# Reading an antibody interface with the albA carrier domain

The target is the carrier domain of the non-reducing polyketide synthase albA from Aspergillus brasiliensis.

Target sequence: PSAPSLVKRALTILAEEVGLSESELTDELVFADYGVDSLLSLTVTGRYREELDIDLESSVFIDQPTVKDFKQFLAPMS

Starting antibody Fv, numbered sequentially along each chain: VH: QITLKESGPTLVKPTQTLTLTCTFSGFSIEEDIGGKSWIRQPPGKALEWLASITRADIKKYNPSLKSRLTVTKDTSKNQVVLTMTNMDPVDTATYYCARLFLLVFDYWGQGTLVTVSS VL: DIQMTQSPSSLSTSVGDRVTITCRASQDVGDLLAWYQQKPGKAPKLLIYDADELASGVASRFSGSGSGTDFTFTISSLQPEDVATYFCQQSKRTLYTFGQGTKLEIK

Co-folded model of the target and the binder:
Amino acid sequence: PSAPSLVKRALTILAEEVGLSESELTDELVFADYGVDSLLSLTVTGRYREELDIDLESSVFIDQPTVKDFKQFLAPMS
Amino acid sequence: QITLKESGPTLVKPTQTLTLTCTFSGFSIEEDIGGKSWIRQPPGKALEWLASITRADIKKYNPSLKSRLTVTKDTSKNQVVLTMTNMDPVDTATYYCARLFLLVFDYWGQGTLVTVSS
Amino acid sequence: DIQMTQSPSSLSTSVGDRVTITCRASQDVGDLLAWYQQKPGKAPKLLIYDADELASGVASRFSGSGSGTDFTFTISSLQPEDVATYFCQQSKRTLYTFGQGTKLEIK
């Protein structure tokens, strides 16, 4: 058993907005190839700010281009 | 050790304004992620979320009660304050503060019973 | 708004029995469903998050399952200290809502 994780919650929100299941967000997934454009990025990071109390630039999905990169970016934040 | 403690009046007359304070110990509300939240429970009834305030000062309110609620924080005192106007006997409940951490209420105060009667 | 409906509203059973409580959401909440235990006169205690993840320090006899709208909470072998009211709570939508509770007693 584990405690709630920021990474898990962030991926849940991302999956919902992209229209994928969490299992489909594999480490290799490239955000640009799966429809994570500037509008979706603003929507997702807005939800992160409101729901998870983290303030990420909408460019985070460009700066961290894969799910693996994004997970690694988030890990020290919690 | 993390603790949350509610303080404020236990008796309030109808139409008066209730002010409750939650004092946090064991972490700084200025730095901690999560919504510092107020939840109430009328005797024998379900819990009802009232309001949350985040580190970034984003405030959210139960829509059915929004016109009566104000949540603020004082980071220098490590406190969160709830104000609820126009109290009515139906508002009699135990009021809890809690931390909404990553969409889960993981720490709760002991609660304070507020009775609203003439 | 997402309504959470629990079943049963109360339950009386024997030490050692398997206990099952259900929670139904009026809309899809994915796996963003938590279960809490509240003993008389005390604040709720988190038992399960993400529908099936056991919170730290919680006994292994407690478990949860389900996704979407239908969720189940189970105590595999009821102990005397498990007398409490159990609540589900959804966190998919900002108006966080709780089930009405299931009061569990021992015969």

All structures and binding effects described here are computed rather than measured.

## Heavy-chain CDR-H1 and light-chain CDR-L3

The first variant, heavy-chain I33L, replaces an isoleucine resting against target Asp53. Compared with the starting design, our initial reference, it is predicted to reduce affinity sharply. The complex cannot be modelled reliably. Leucine is similarly hydrophobic, so the branching of the side chain probably matters.

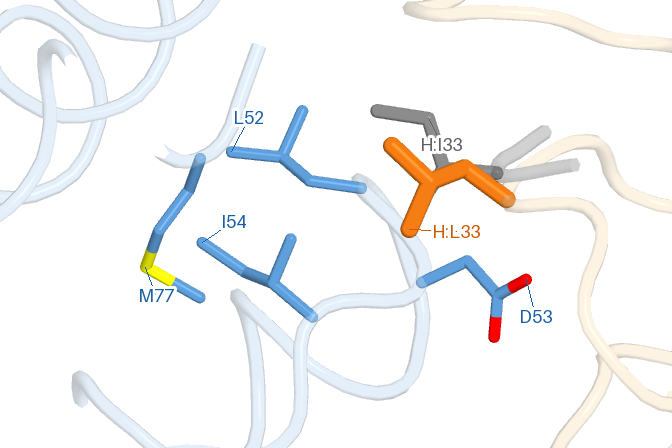
Heavy-chain I33L, with the old side chain gray, the new one orange, and target Leu52, Asp53, Ile54 and Met77 blue. These views use one predicted model apiece and draw its polar contacts as dashes; only those that persist from model to model count as bonds in the text.

Heavy-chain S28N/light-chain L95P changes two residues with no stable target contact. The pair likely makes the antibody a much tighter binder, and this variant becomes the reference. Neither new residue engages the target, although heavy-chain Ile58 gains contact with target Glu50. Proline may steady CDR-L3, but neither mutation can be credited alone.

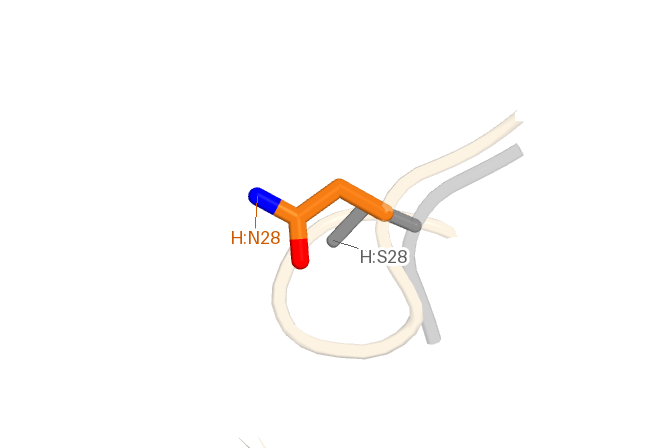
Heavy-chain S28N, with no target residue near enough to draw.

## The heavy-chain loops

Heavy-chain I58K/L102E alters Ile58, which lies against target Arg49 and Glu50, and Leu102, which nestles among target Pro4, Ser5, Leu6 and Leu52 while its backbone hydrogen-bonds to Arg9. Predicted affinity afterward is greatly reduced, and no dependable binding geometry emerges. Burying charge at either hydrophobic position is plausibly costly.

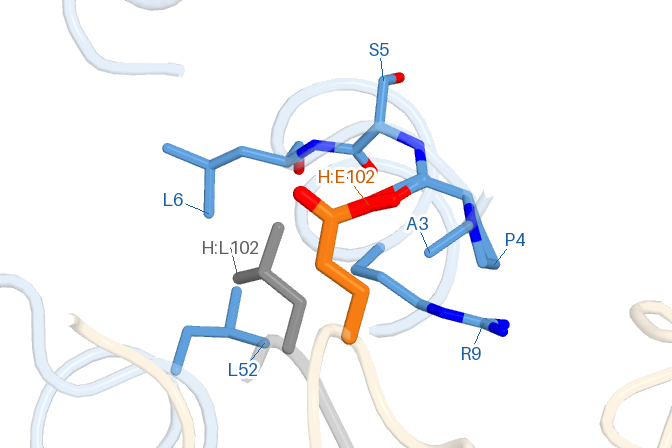
Heavy-chain L102E near target Pro4, Ser5, Leu6, Arg9 and Leu52.

In the reference, heavy-chain Ile33 only grazes target Asp53 and Ile54, while heavy-chain Ile58 meets target Arg49 and Glu50. Changing both, I33L/I58A, is predicted to reduce affinity severely. The antibody's placement becomes uncertain. Since I33L was already damaging alone, we learn little about the alanine.

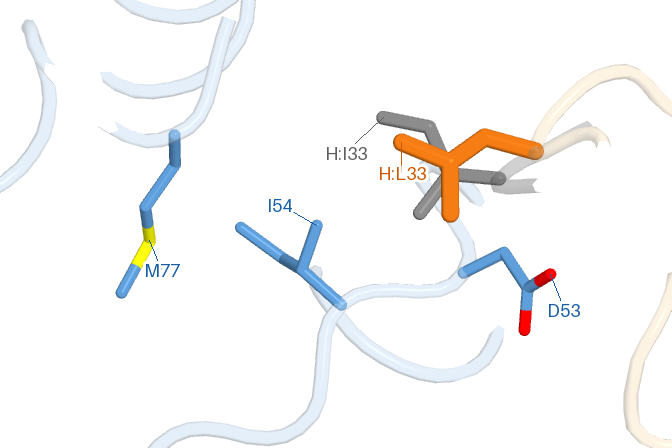
Heavy-chain I33L near target Asp53, Ile54 and Met77.

Heavy-chain R55K/A56H changes two CDR-H2 neighbors. Arg55 hydrogen-bonds to target Asp53 through its own backbone and also bonds to that residue's backbone; Ala56 brushes target Arg49 and Asp53. The variant likely binds neither tighter nor looser and is not kept. Lys55 retains only the bond from its own backbone, while His56 hydrogen-bonds to target Asp53 and contacts Arg49 and Asp55. Gains and losses may cancel.

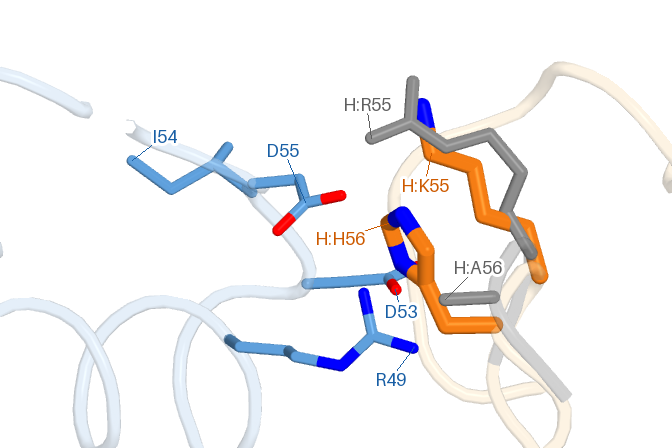
Heavy-chain R55K/A56H beside target Arg49, Asp53, Ile54 and Asp55.

Heavy-chain R55F exchanges the same partner of target Asp53 for an aromatic ring. Computed affinity falls steeply, leaving no trustworthy pose. Phenylalanine offers neither charge nor side-chain hydrogen bonding, which probably suits this acidic patch poorly.

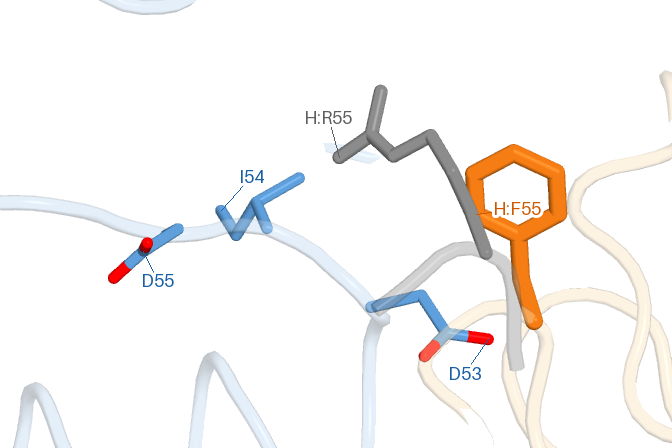
Heavy-chain R55F beside target Asp53, Ile54 and Asp55.

Heavy-chain L102V/L103D changes the CDR-H3 leucine lodged between target Pro4 and Leu52, along with its neighbor, which skims target Arg9 and Glu51. The pair is predicted to reduce affinity greatly. Val102 touches target Pro4, Leu6 and Arg9 but misses Ser5 and Leu52, and Asp103 hardly reaches target Pro4. Despite gains elsewhere, light-chain Asp50 loses its salt bridge to target Arg9. Shorter reach, added charge or both may be responsible.

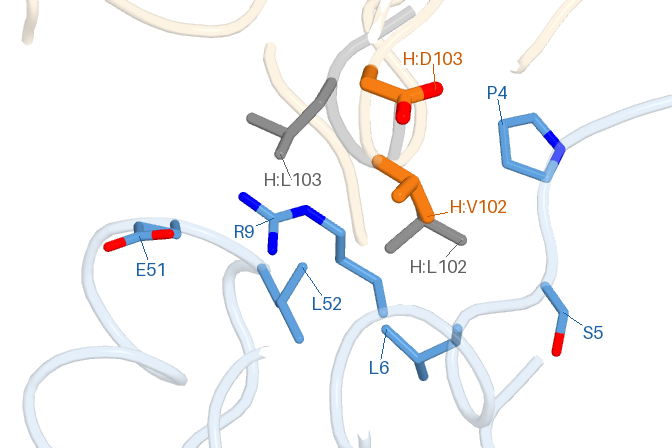
Heavy-chain L102V/L103D among target Pro4, Leu6, Arg9, Glu51 and Leu52.

Heavy-chain R55V/L103F replaces the arginine bonded to target Asp53 and the leucine near target Arg9 and Glu51. This likely makes a far looser binder, with no reliable contacts to inspect. Losing arginine could suffice, so the phenylalanine's effect remains open.

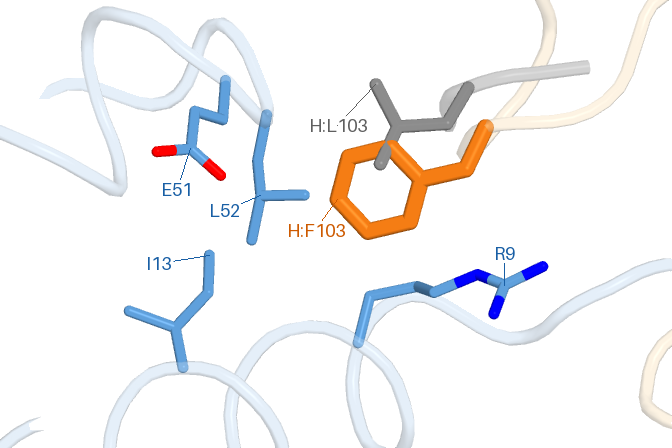
Heavy-chain L103F near target Arg9, Ile13, Glu51 and Leu52.

## Around the target's N-terminus

Light-chain Y49W enlarges a framework tyrosine that lies along target Ser2, Ala3 and Pro4 and hydrogen-bonds to the Ala3 backbone. Modelled affinity is much reduced. Tryptophan bonds to the target's Ser2 backbone instead. Heavy-chain Phe101 and Leu102 lose contact with target Pro4 and Leu52, respectively, and light-chain Asp31 loses its salt bridge to target Lys8. The larger ring may nudge the target out of place.

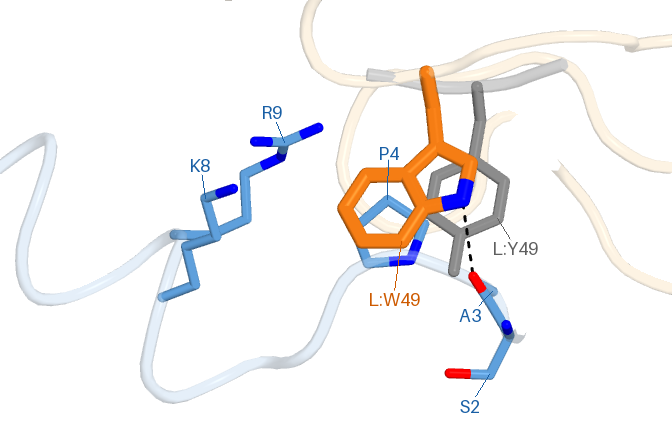
Light-chain Y49W beside target Ser2, Ala3, Pro4, Lys8 and Arg9.

Heavy-chain A56L/L102R changes the alanine bordering target Arg49 and Asp53 and the leucine contacting target Pro4, Leu6 and Leu52. It is predicted to reduce affinity drastically, and the docking is unresolved. As with glutamate, a charge at heavy-chain position 102 probably suits the nonpolar patch badly, though neither was tested alone.

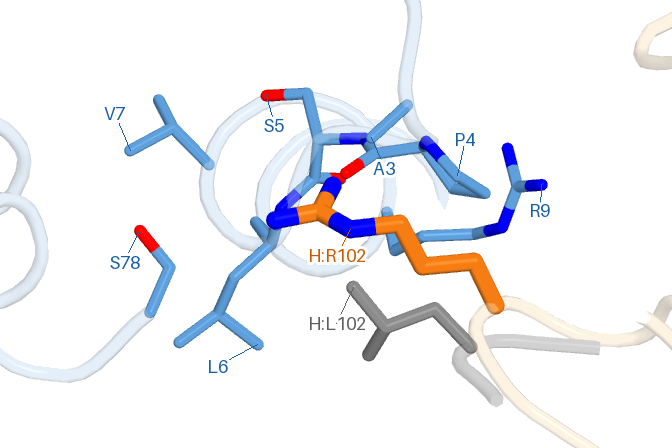
Heavy-chain L102R laid onto the reference pose, near target Pro4, Ser5, Leu6 and Arg9.

Light-chain S56I replaces a CDR-L2 serine in glancing contact with target Ser2. It likely leaves binding neither tighter nor looser, so the reference stands. Isoleucine settles against target Ser2, but covering a small polar residue near a chain end may be worth little.

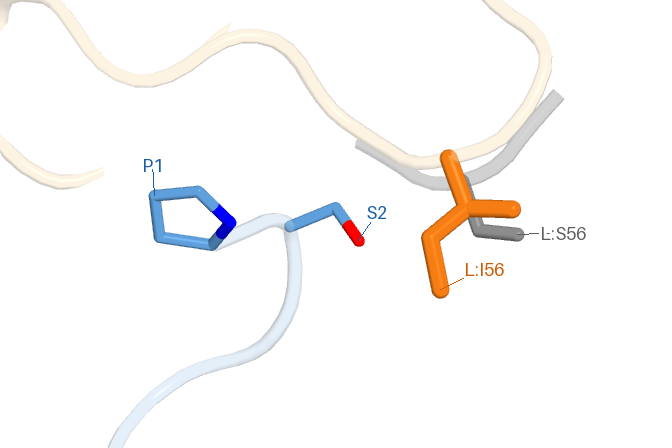
Light-chain S56I beside target Pro1 and Ser2.

## The target's acidic residues

Heavy-chain R55D/light-chain K92S removes the arginine at target Asp53 and a lysine salt-bridged to target Glu16. Expected affinity is far lower, and no convincing complex forms in the model. Repulsion between aspartates and loss of the salt bridge could both contribute.

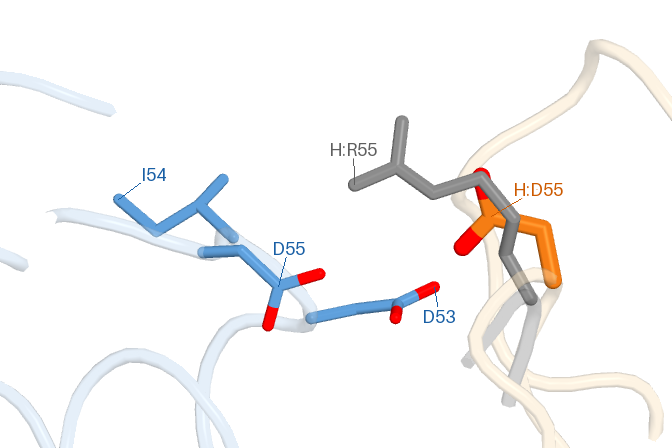
Heavy-chain R55D laid onto the reference pose, near target Asp53, Ile54 and Asp55.

Heavy-chain R55Y puts a hydroxyl-bearing ring where arginine bonds to target Asp53. It is predicted to reduce affinity markedly, again without a credible pose. The hydroxyl apparently cannot substitute for a flexible, positive side chain.

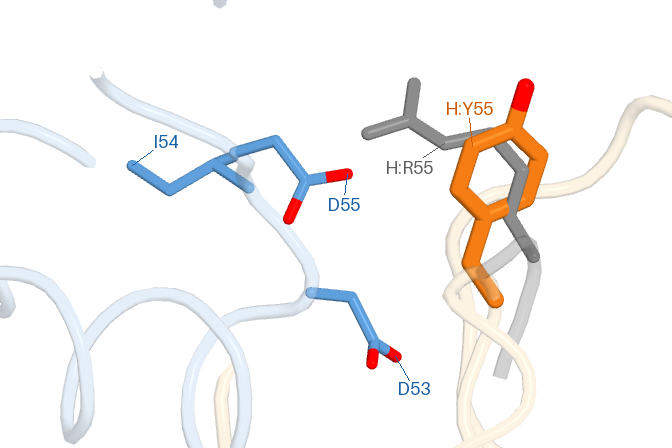
Heavy-chain R55Y beside target Asp53, Ile54 and Asp55.

Heavy-chain D32E lengthens a CDR-H1 aspartate that scarcely meets target Asp53. It likely makes a much tighter binder and is carried into the new reference. Glu32 itself remains peripheral, but heavy-chain Lys36 gains a salt bridge to target Asp53, and heavy-chain Arg55 and Ala56 close against target Asp53 and Arg49, respectively. The benefit appears indirect, perhaps through a shift in the loops.

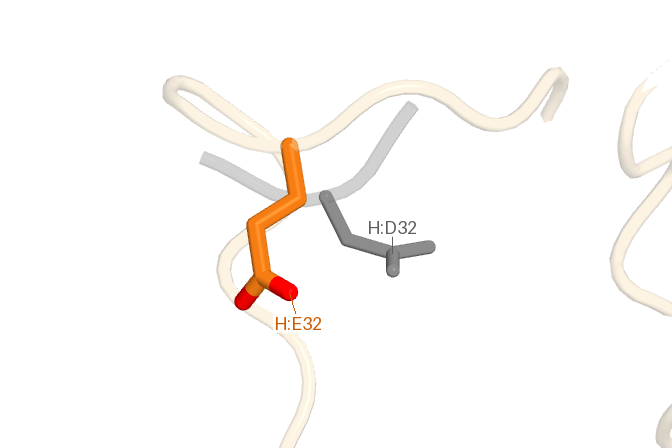
Heavy-chain D32E, with no target residue near enough to draw.

Heavy-chain K60T/light-chain T94S changes a lysine resting on target Glu50 and a threonine without lasting target contact. Predicted affinity is essentially unchanged, and the pair is not retained. Thr60 still meets target Glu50, and Ser94 stays clear. Light-chain Arg93 gains a salt bridge to target Glu16 but approaches the like-charged Arg47, while light-chain Asp50 loses its bridge to target Lys8. These shifts may offset one another.

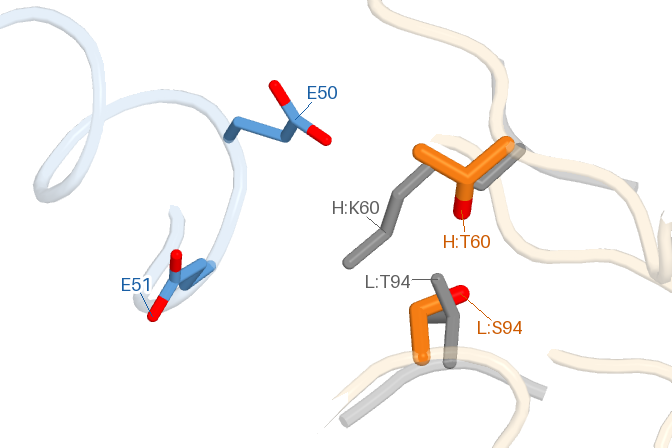
Heavy-chain K60T/light-chain T94S with target Glu50 and Glu51.

## The whole interface

The best design carries heavy-chain S28N/D32E and light-chain L95P. It has a confidently modelled interface and is predicted to bind far more tightly than the start.

Its sequence: VH: QITLKESGPTLVKPTQTLTLTCTFSGFNIEEEIGGKSWIRQPPGKALEWLASITRADIKKYNPSLKSRLTVTKDTSKNQVVLTMTNMDPVDTATYYCARLFLLVFDYWGQGTLVTVSS VL: DIQMTQSPSSLSTSVGDRVTITCRASQDVGDLLAWYQQKPGKAPKLLIYDADELASGVASRFSGSGSGTDFTFTISSLQPEDVATYFCQQSKRTPYTFGQGTKLEIK

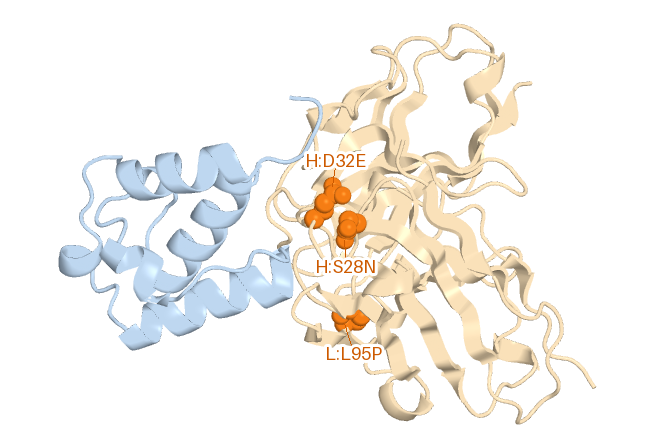
The final complex, with the target pale blue, the binder pale orange and the mutated side chains as orange spheres.

The predictions favor positive side chains around target Asp53, supplied by heavy-chain Lys36 and Arg55. At position 55, only lysine, paired with A56H, is tolerated as a replacement. They also favor hydrophobic residues at heavy-chain positions 101 to 104, notably Leu102, to cover target Pro4, Leu6 and Leu52, with heavy-chain Ile58 against target Arg49 and Glu50. Light-chain Tyr49 fits the target's N-terminus, light-chain Asp31 and Asp50 complement target Lys8 and Arg9, and light-chain Lys92 pairs with target Glu16.

The models argue against aromatic residues at heavy-chain position 55, leucine at heavy-chain 33 and tryptophan at light-chain 49. Paired mutations suggest, less firmly, avoiding valine or aspartate at heavy-chain 55 and charged or shortened side chains at heavy-chain 102. Overall, they favor keeping the central contacts intact, supported from the margins by heavy-chain Glu32 and the combination of heavy-chain Asn28 with light-chain Pro95.